Researcher: The target is a Nitrosopumilus output domain-containing protein from Nitrososphaerota, possibly just one domain of it: MDIDDVQIKKALVAFSIEKALLEMGEPVFQKVTEILKNDYNCYVPDCYDHPEYLKRVLADLYGNAHTAIISSIKESLREFSHQTPVQKFLVALE

The starting binder is a nanobody: QVQLVESGGGLVQAGGSLRLSCAASGSLSKYLAAGWYRQAPGKQRELVAAISPTGLTLYADSVKGRFTLSRDNAKNTVYLQMNSLKPEDTAVYYCNVIGKRSYWGQGTQVTVSS

Folding the sequences together gives this model.
Amino acid sequence: MDIDDVQIKKALVAFSIEKALLEMGEPVFQKVTEILKNDYNCYVPDCYDHPEYLKRVLADLYGNAHTAIISSIKESLREFSHQTPVQKFLVALE
Amino acid sequence: QVQLVESGGGLVQAGGSLRLSCAASGSLSKYLAAGWYRQAPGKQRELVAAISPTGLTLYADSVKGRFTLSRDNAKNTVYLQMNSLKPEDTAVYYCNVIGKRSYWGQGTQVTVSS
Repeated sequence: MDIDDVQIKKALVAFSIEKALLEMGEPVFQKVTEILKNDYNCYVPDCYDHPEYLKRVLADLYGNAHTAIISSIKESLREFSHQTPVQKFLVALE
Repeated sequence: QVQLVESGGGLVQAGGSLRLSCAASGSLSKYLAAGWYRQAPGKQRELVAAISPTGLTLYADSVKGRFTLSRDNAKNTVYLQMNSLKPEDTAVYYCNVIGKRSYWGQGTQVTVSS
């Protein structure tokens, strides 16, 4: 049977967000995580349950350029995109 | 095309400790996750621990507080420190990295006797 633990899927989502933000730079990672915490009381792993917070913060900060960050997240999760919880996260993120 | 080589497995009495190492042939920083899975006879392979490039960690509930996963990016190596070992920890332990595809090591046997 599969390693189908919600905990691993939540962690993989968090790792993909972290990776995409750090690819943009340490200041981007710090800024986004600061706003998520300050405005939404949301840590990166919580974005699994609240992709709309992440999307809003990225769009507000980076406008149309936020789509590059979302694309990086999608690419990181491609192997898992057929699993329903990951698919729902990716659809909600856009 | 990364090769993963596990080491550090063996026979240990309950309550004892082992440290597993997984040396990668290339940079681990490009993968979404690195970590360890285990498979006991007649059971399904299960996640033990995973770590992100920046050190965020996840542990299976059955090993929390007893196992510690760490990475050394300069050596392209991940380590699993296993303390307070129990007979139910007996399994083949597989190193794994996850990116656009998953790569697996050959496995190392851990046997915990009473």

Numbering each chain sequentially, how does it sit?

Modeller: Against a largely helical surface. In the binder's CDR1, Leu32 lies against target Leu12, Phe15, Ser16 and Ser76, and Ala33 against Phe15. In CDR2, Ser52 and Thr54 hydrogen-bond to target Glu18, while Ser52 and Leu56 touch Phe15. In CDR3, Ile98 meets target Phe80, Lys100 meets Glu75, and Ser102 hydrogen-bonds to Glu79. All structures and effects here come from comparing computed models, not from measurements.

Researcher: Would Leu32→Met strengthen the binder's grip?

Modeller: No, predicted binding stays roughly where it was. Methionine keeps target Phe15, Ser16 and Ser76 but trades Leu12 for Leu77, plausibly an even exchange of hydrophobic contact. The start remains the working design.

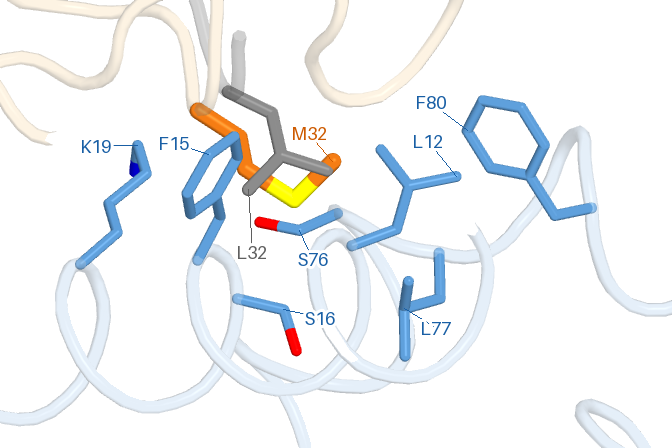
Leu32→Met near target Leu12, Phe15 and Leu77, with the old side chain gray, the new one orange and target residues blue. Each close-up shows one of several predicted models, with close polar atoms joined by dashes; a bond that most other predictions lack is treated as absent in the text.

Researcher: Say whether Thr54→Lys + Gly99→Tyr + Lys100→Arg raises binding.

Modeller: It doesn't; it lowers predicted binding, and we drop it. The variant finds no reliable placement. Losing Thr54's fit against target Glu18 and Leu22 might matter, but so might either CDR3 replacement.

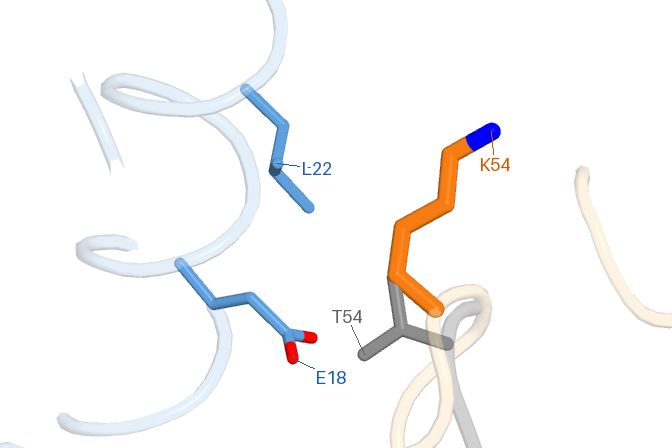
Thr54→Lys beside target Glu18 and Leu22.

Researcher: Categorise Ala33→Val + Gly99→Ala + Arg101→Tyr: affinity-enhancing, affinity-reducing or affinity-neutral.

Modeller: Affinity-reducing in the model, again without a trustworthy pose, so it is discarded. Gly99 and Arg101 only graze the target. Valine could crowd target Phe15, where Ala33 rests, but this step cannot isolate a cause.

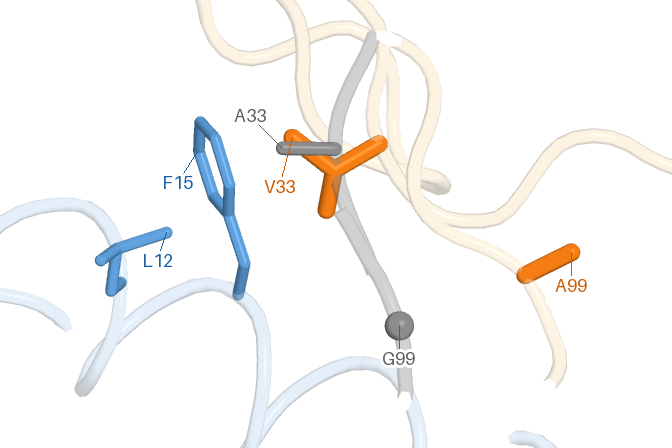
Ala33→Val and Gly99→Ala, overlaid on the earlier pose near target Leu12 and Phe15.

Researcher: Is Ser52→Gly expected to increase affinity?

Modeller: Yes, an increase is expected, and this becomes the working design. Glycine gives up serine's hydrogen bond to target Glu18 and hardly reaches Phe15, but the binder's neighbouring Pro53 now settles against that ring. Removing the side chain seems to let CDR2 fit more closely.

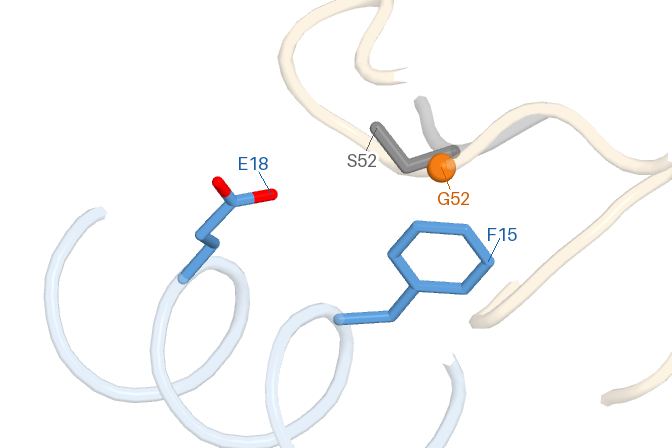
Ser52→Gly beside target Phe15 and Glu18.

Researcher: Would Gly99→Leu tighten the grip?

Modeller: No, predicted binding is about the same. Neither residue makes a lasting contact from this CDR3 position, so the extra hydrophobic surface apparently goes unused. Gly99 stays.

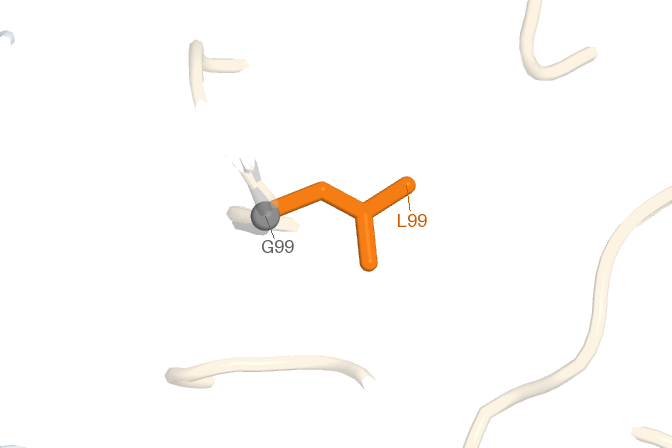
Gly99→Leu, with no target residue near enough to draw.

Researcher: Say whether Leu32→Ile raises binding.

Modeller: It does, by a large predicted margin, and joins the working design. Isoleucine keeps target Phe15, Ser16 and Ser76 and adds Lys19. Elsewhere, binder Pro53 gains Glu18 and Lys100 regains Glu75. As methionine made little difference, shape probably matters here: branching near the backbone may seat CDR1 better.

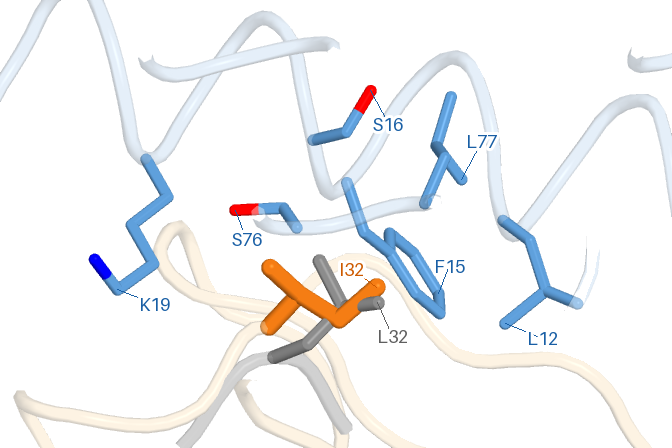
Leu32→Ile among target Phe15, Ser16, Lys19 and Ser76.

Researcher: How would you categorise Gly52→Leu?

Modeller: Strongly affinity-reducing, by prediction. The binder shifts to a different pose, with leucine against target Ala11 and Leu12. There is probably no room for it beside Phe15 in the previous arrangement. We keep glycine.

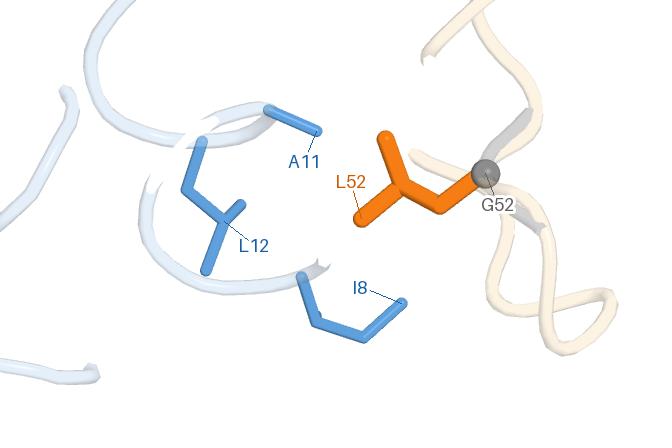
Gly52→Leu near target Ile8, Ala11 and Leu12, with the old binder overlaid on the new pose.

Researcher: Is Gly99→Arg expected to increase affinity?

Modeller: No; a decrease is expected, so Gly99 remains. Glycine brushes target Ser76, while arginine finds no consistent partner. Binder Lys100 gains a salt bridge to Glu75, but Ile32 loses Ser16. Since leucine was tolerated, bulk alone is an unlikely cause, and the contacts leave the reason unclear.

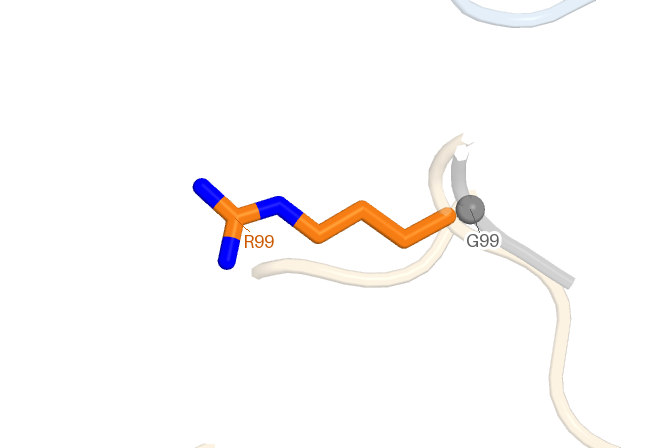
Gly99→Arg, with no target residue within drawing range.

Researcher: Would Gly52→Ser strengthen the hold on the target?

Modeller: No, it greatly weakens the modelled grip, and we reject it. Serine recovers its Phe15 contact and its hydrogen bond to Glu18, but binder Pro53 loses target Phe15, Glu18 and Lys19. The proline's packing appears to be worth more than that bond.

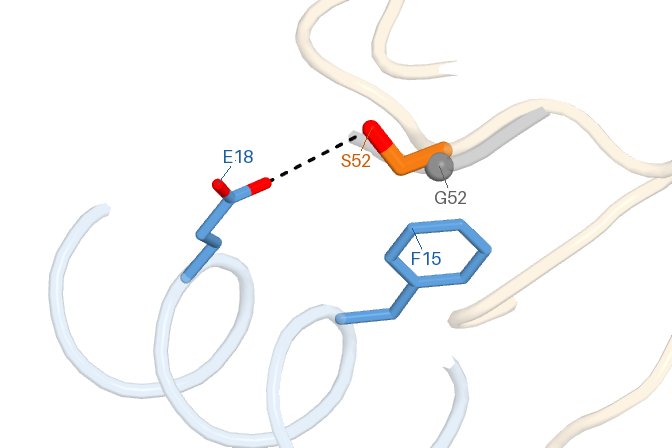
Gly52→Ser next to target Phe15 and Glu18.

Researcher: Say whether Leu56→Val + Ile98→Val + Lys100→Pro raises binding.

Modeller: It does in the prediction, and all three enter the working design. Val56 keeps target Phe15, and Val98 keeps Phe80 while adding Leu12, which binder Ile32 now also reaches. Pro100 still lies against Glu75 and forms a backbone-to-backbone hydrogen bond with Glu79. Proline may steady CDR3 and the smaller side chains may allow a closer approach, but the credit cannot be divided.

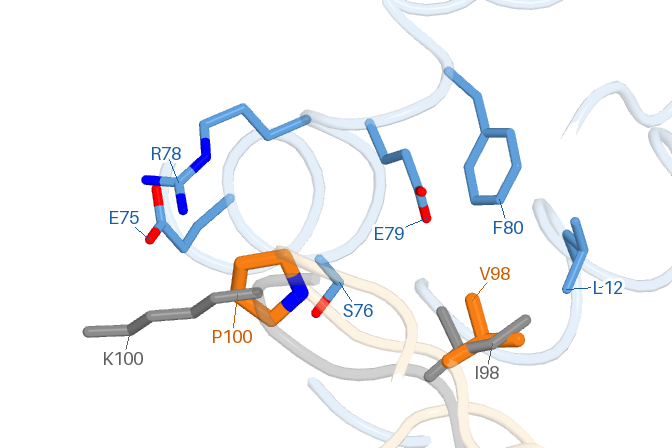
Lys100→Pro and Ile98→Val near target Leu12, Glu75, Glu79 and Phe80.

Researcher: Categorise Tyr31→Ile + Gly52→Ser + Pro100→Leu.

Modeller: Sharply affinity-reducing in the model, with no dependable pose, so none is kept. Tyr31 only skims target Lys19, while Pro100 holds Glu75 and Glu79. Serine at 52 was already costly alone and is a likely contributor, though the others may add to the loss.

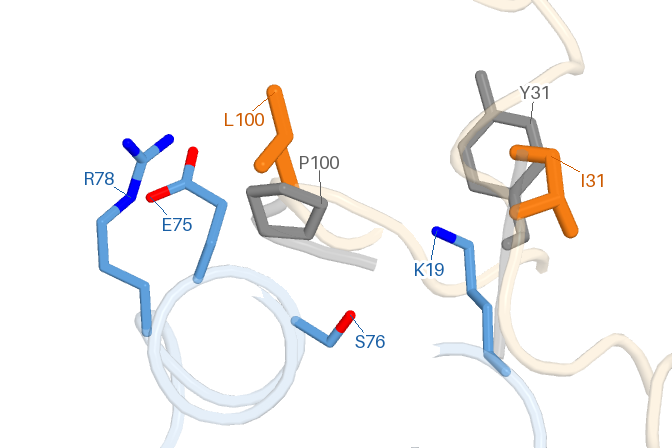
Pro100→Leu and Tyr31→Ile, overlaid on the earlier pose near target Lys19, Glu75 and Arg78.

Researcher: Is Thr54→Asp expected to increase affinity?

Modeller: No; a large decrease is expected, and Thr54 stays. Threonine hydrogen-bonds to target Glu18 and nestles against Phe29. With aspartate the binder adopts another pose, where that residue merely brushes target Asp4. Repulsion from the negatively charged Glu18 is a plausible cause.

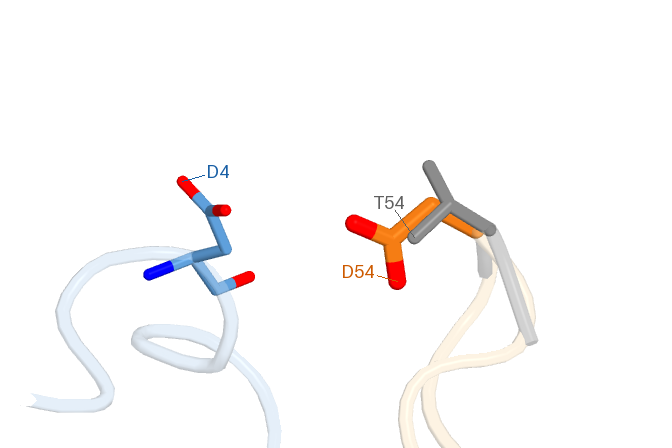
Thr54→Asp near target Asp4, with the old binder overlaid on the new pose.

Researcher: Would Pro53→Ser improve the grip?

Modeller: No, the predicted grip weakens, so proline is retained. Its ring touches target Phe15, Glu18 and Lys19, whereas serine keeps only Lys19. Binder Thr54 picks up Leu22 and Pro100 picks up Arg78, apparently too little to compensate.

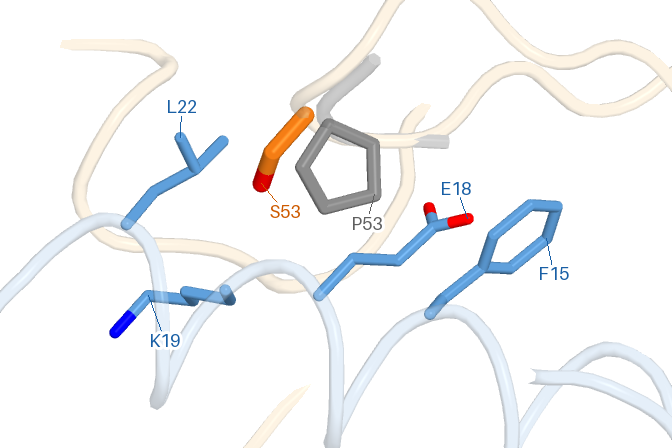
Pro53→Ser beside target Phe15, Glu18 and Lys19.

Researcher: Say whether Ile32→Leu + Gly52→Tyr + Thr54→Gly raises binding.

Modeller: It doesn't; predicted binding falls steeply, no credible pose emerges, and we set it aside. It undoes the favourable isoleucine, puts a large ring where even serine was costly, and removes the side chain facing target Glu18 and Phe29. Any of these could contribute.

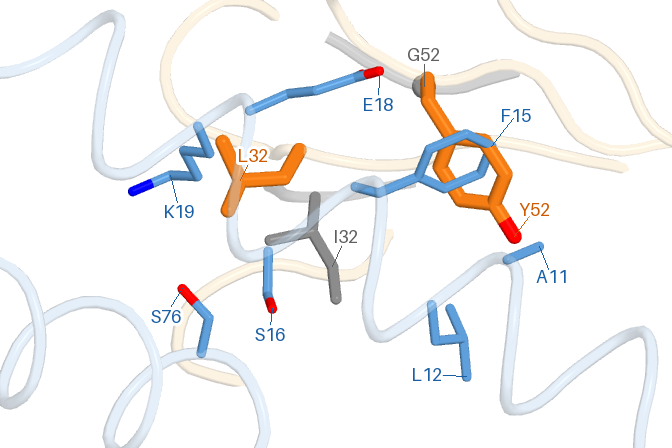
Ile32→Leu and Gly52→Tyr, overlaid on the earlier pose near target Leu12, Phe15 and Glu18.

Researcher: Which category fits Val98→Ala?

Modeller: Affinity-neutral, as computed. Alanine loses target Leu12 and scarcely reaches Phe80, while binder Pro100 gains Ser76. Either that offsets the loss or valine's packing contributes little. The working design keeps Val98.

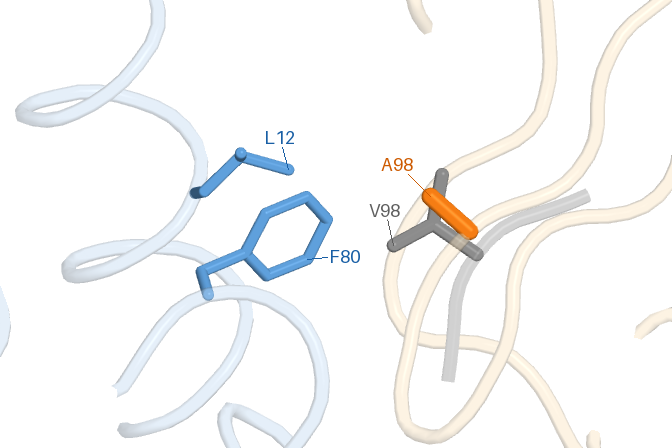
Val98→Ala near target Leu12 and Phe80.

Researcher: Is Thr54→Ile expected to increase affinity?

Modeller: No; essentially no change is expected, so threonine stays. Isoleucine cannot hydrogen-bond to target Glu18, but still rests against it and Phe29, and adds Leu22. Hydrophobic contact seems able to stand in for the bond.

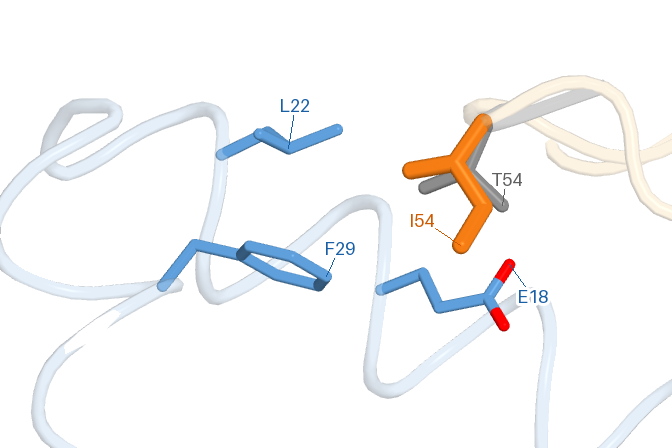
Thr54→Ile among target Glu18, Leu22 and Phe29.

Researcher: Would Ser29→Asp + Ile51→Leu + Pro100→Arg strengthen the grip?

Modeller: No, the predicted grip is much weaker, and the variant is dropped. Binder positions 29 and 51 only graze target Lys19 and Phe15 respectively, before and after. Arg100 makes a salt bridge with Glu75, but loses the backbone bond to Glu79 and sits near the target's positive Arg78. That trade may explain the loss, though it is not tested alone.

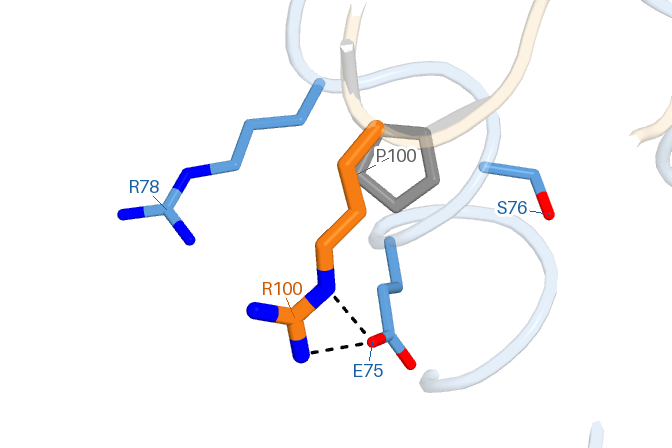
Pro100→Arg beside target Glu75, Ser76 and Arg78.

Researcher: Which design comes out best overall?

Modeller: The one carrying Leu32→Ile + Ser52→Gly + Leu56→Val + Ile98→Val + Lys100→Pro, which is predicted to bind far better than the start: QVQLVESGGGLVQAGGSLRLSCAASGSLSKYIAAGWYRQAPGKQRELVAAIGPTGVTLYADSVKGRFTLSRDNAKNTVYLQMNSLKPEDTAVYYCNVVGPRSYWGQGTQVTVSS

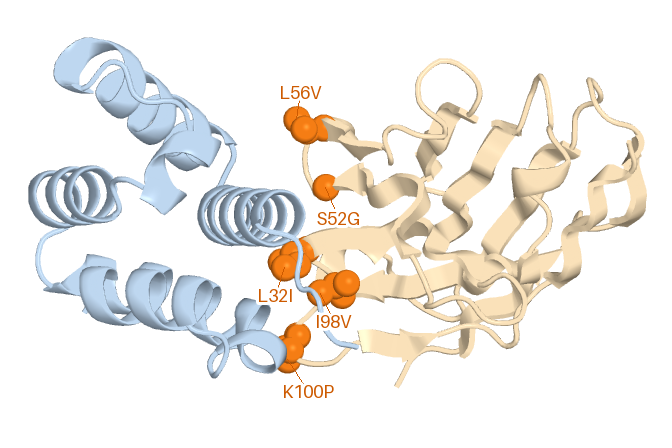
The final complex, target pale blue and binder pale orange, with side chains that differ from the start as orange spheres.

Researcher: So what does this target want from a binder?

Modeller: The predictions favour close, compact packing around target Phe15, which binder Ile32, Ala33, Pro53 and Val56 all touch. Position 32 does best with isoleucine, bridging to target Ser76. Position 52 favours glycine, apparently so that proline at 53 can lie against Phe15, Glu18 and Lys19. Position 54 accepts uncharged, branched threonine or isoleucine beside Glu18 and Phe29.

In CDR3, valine or alanine serves at 98, near target Phe80. Pro100, favoured as part of a combination, and Ser102 hydrogen-bond to Glu79. Framework Tyr37, Arg45 and Trp104 meet target Met1, and Leu47 meets Ile8, though these go untested.

The models argue against adding a side chain at 52, serine at 53, aspartate at 54 and arginine at 99. Nor does a new hydrogen bond or salt bridge guarantee a predicted gain when existing contacts are lost to make it.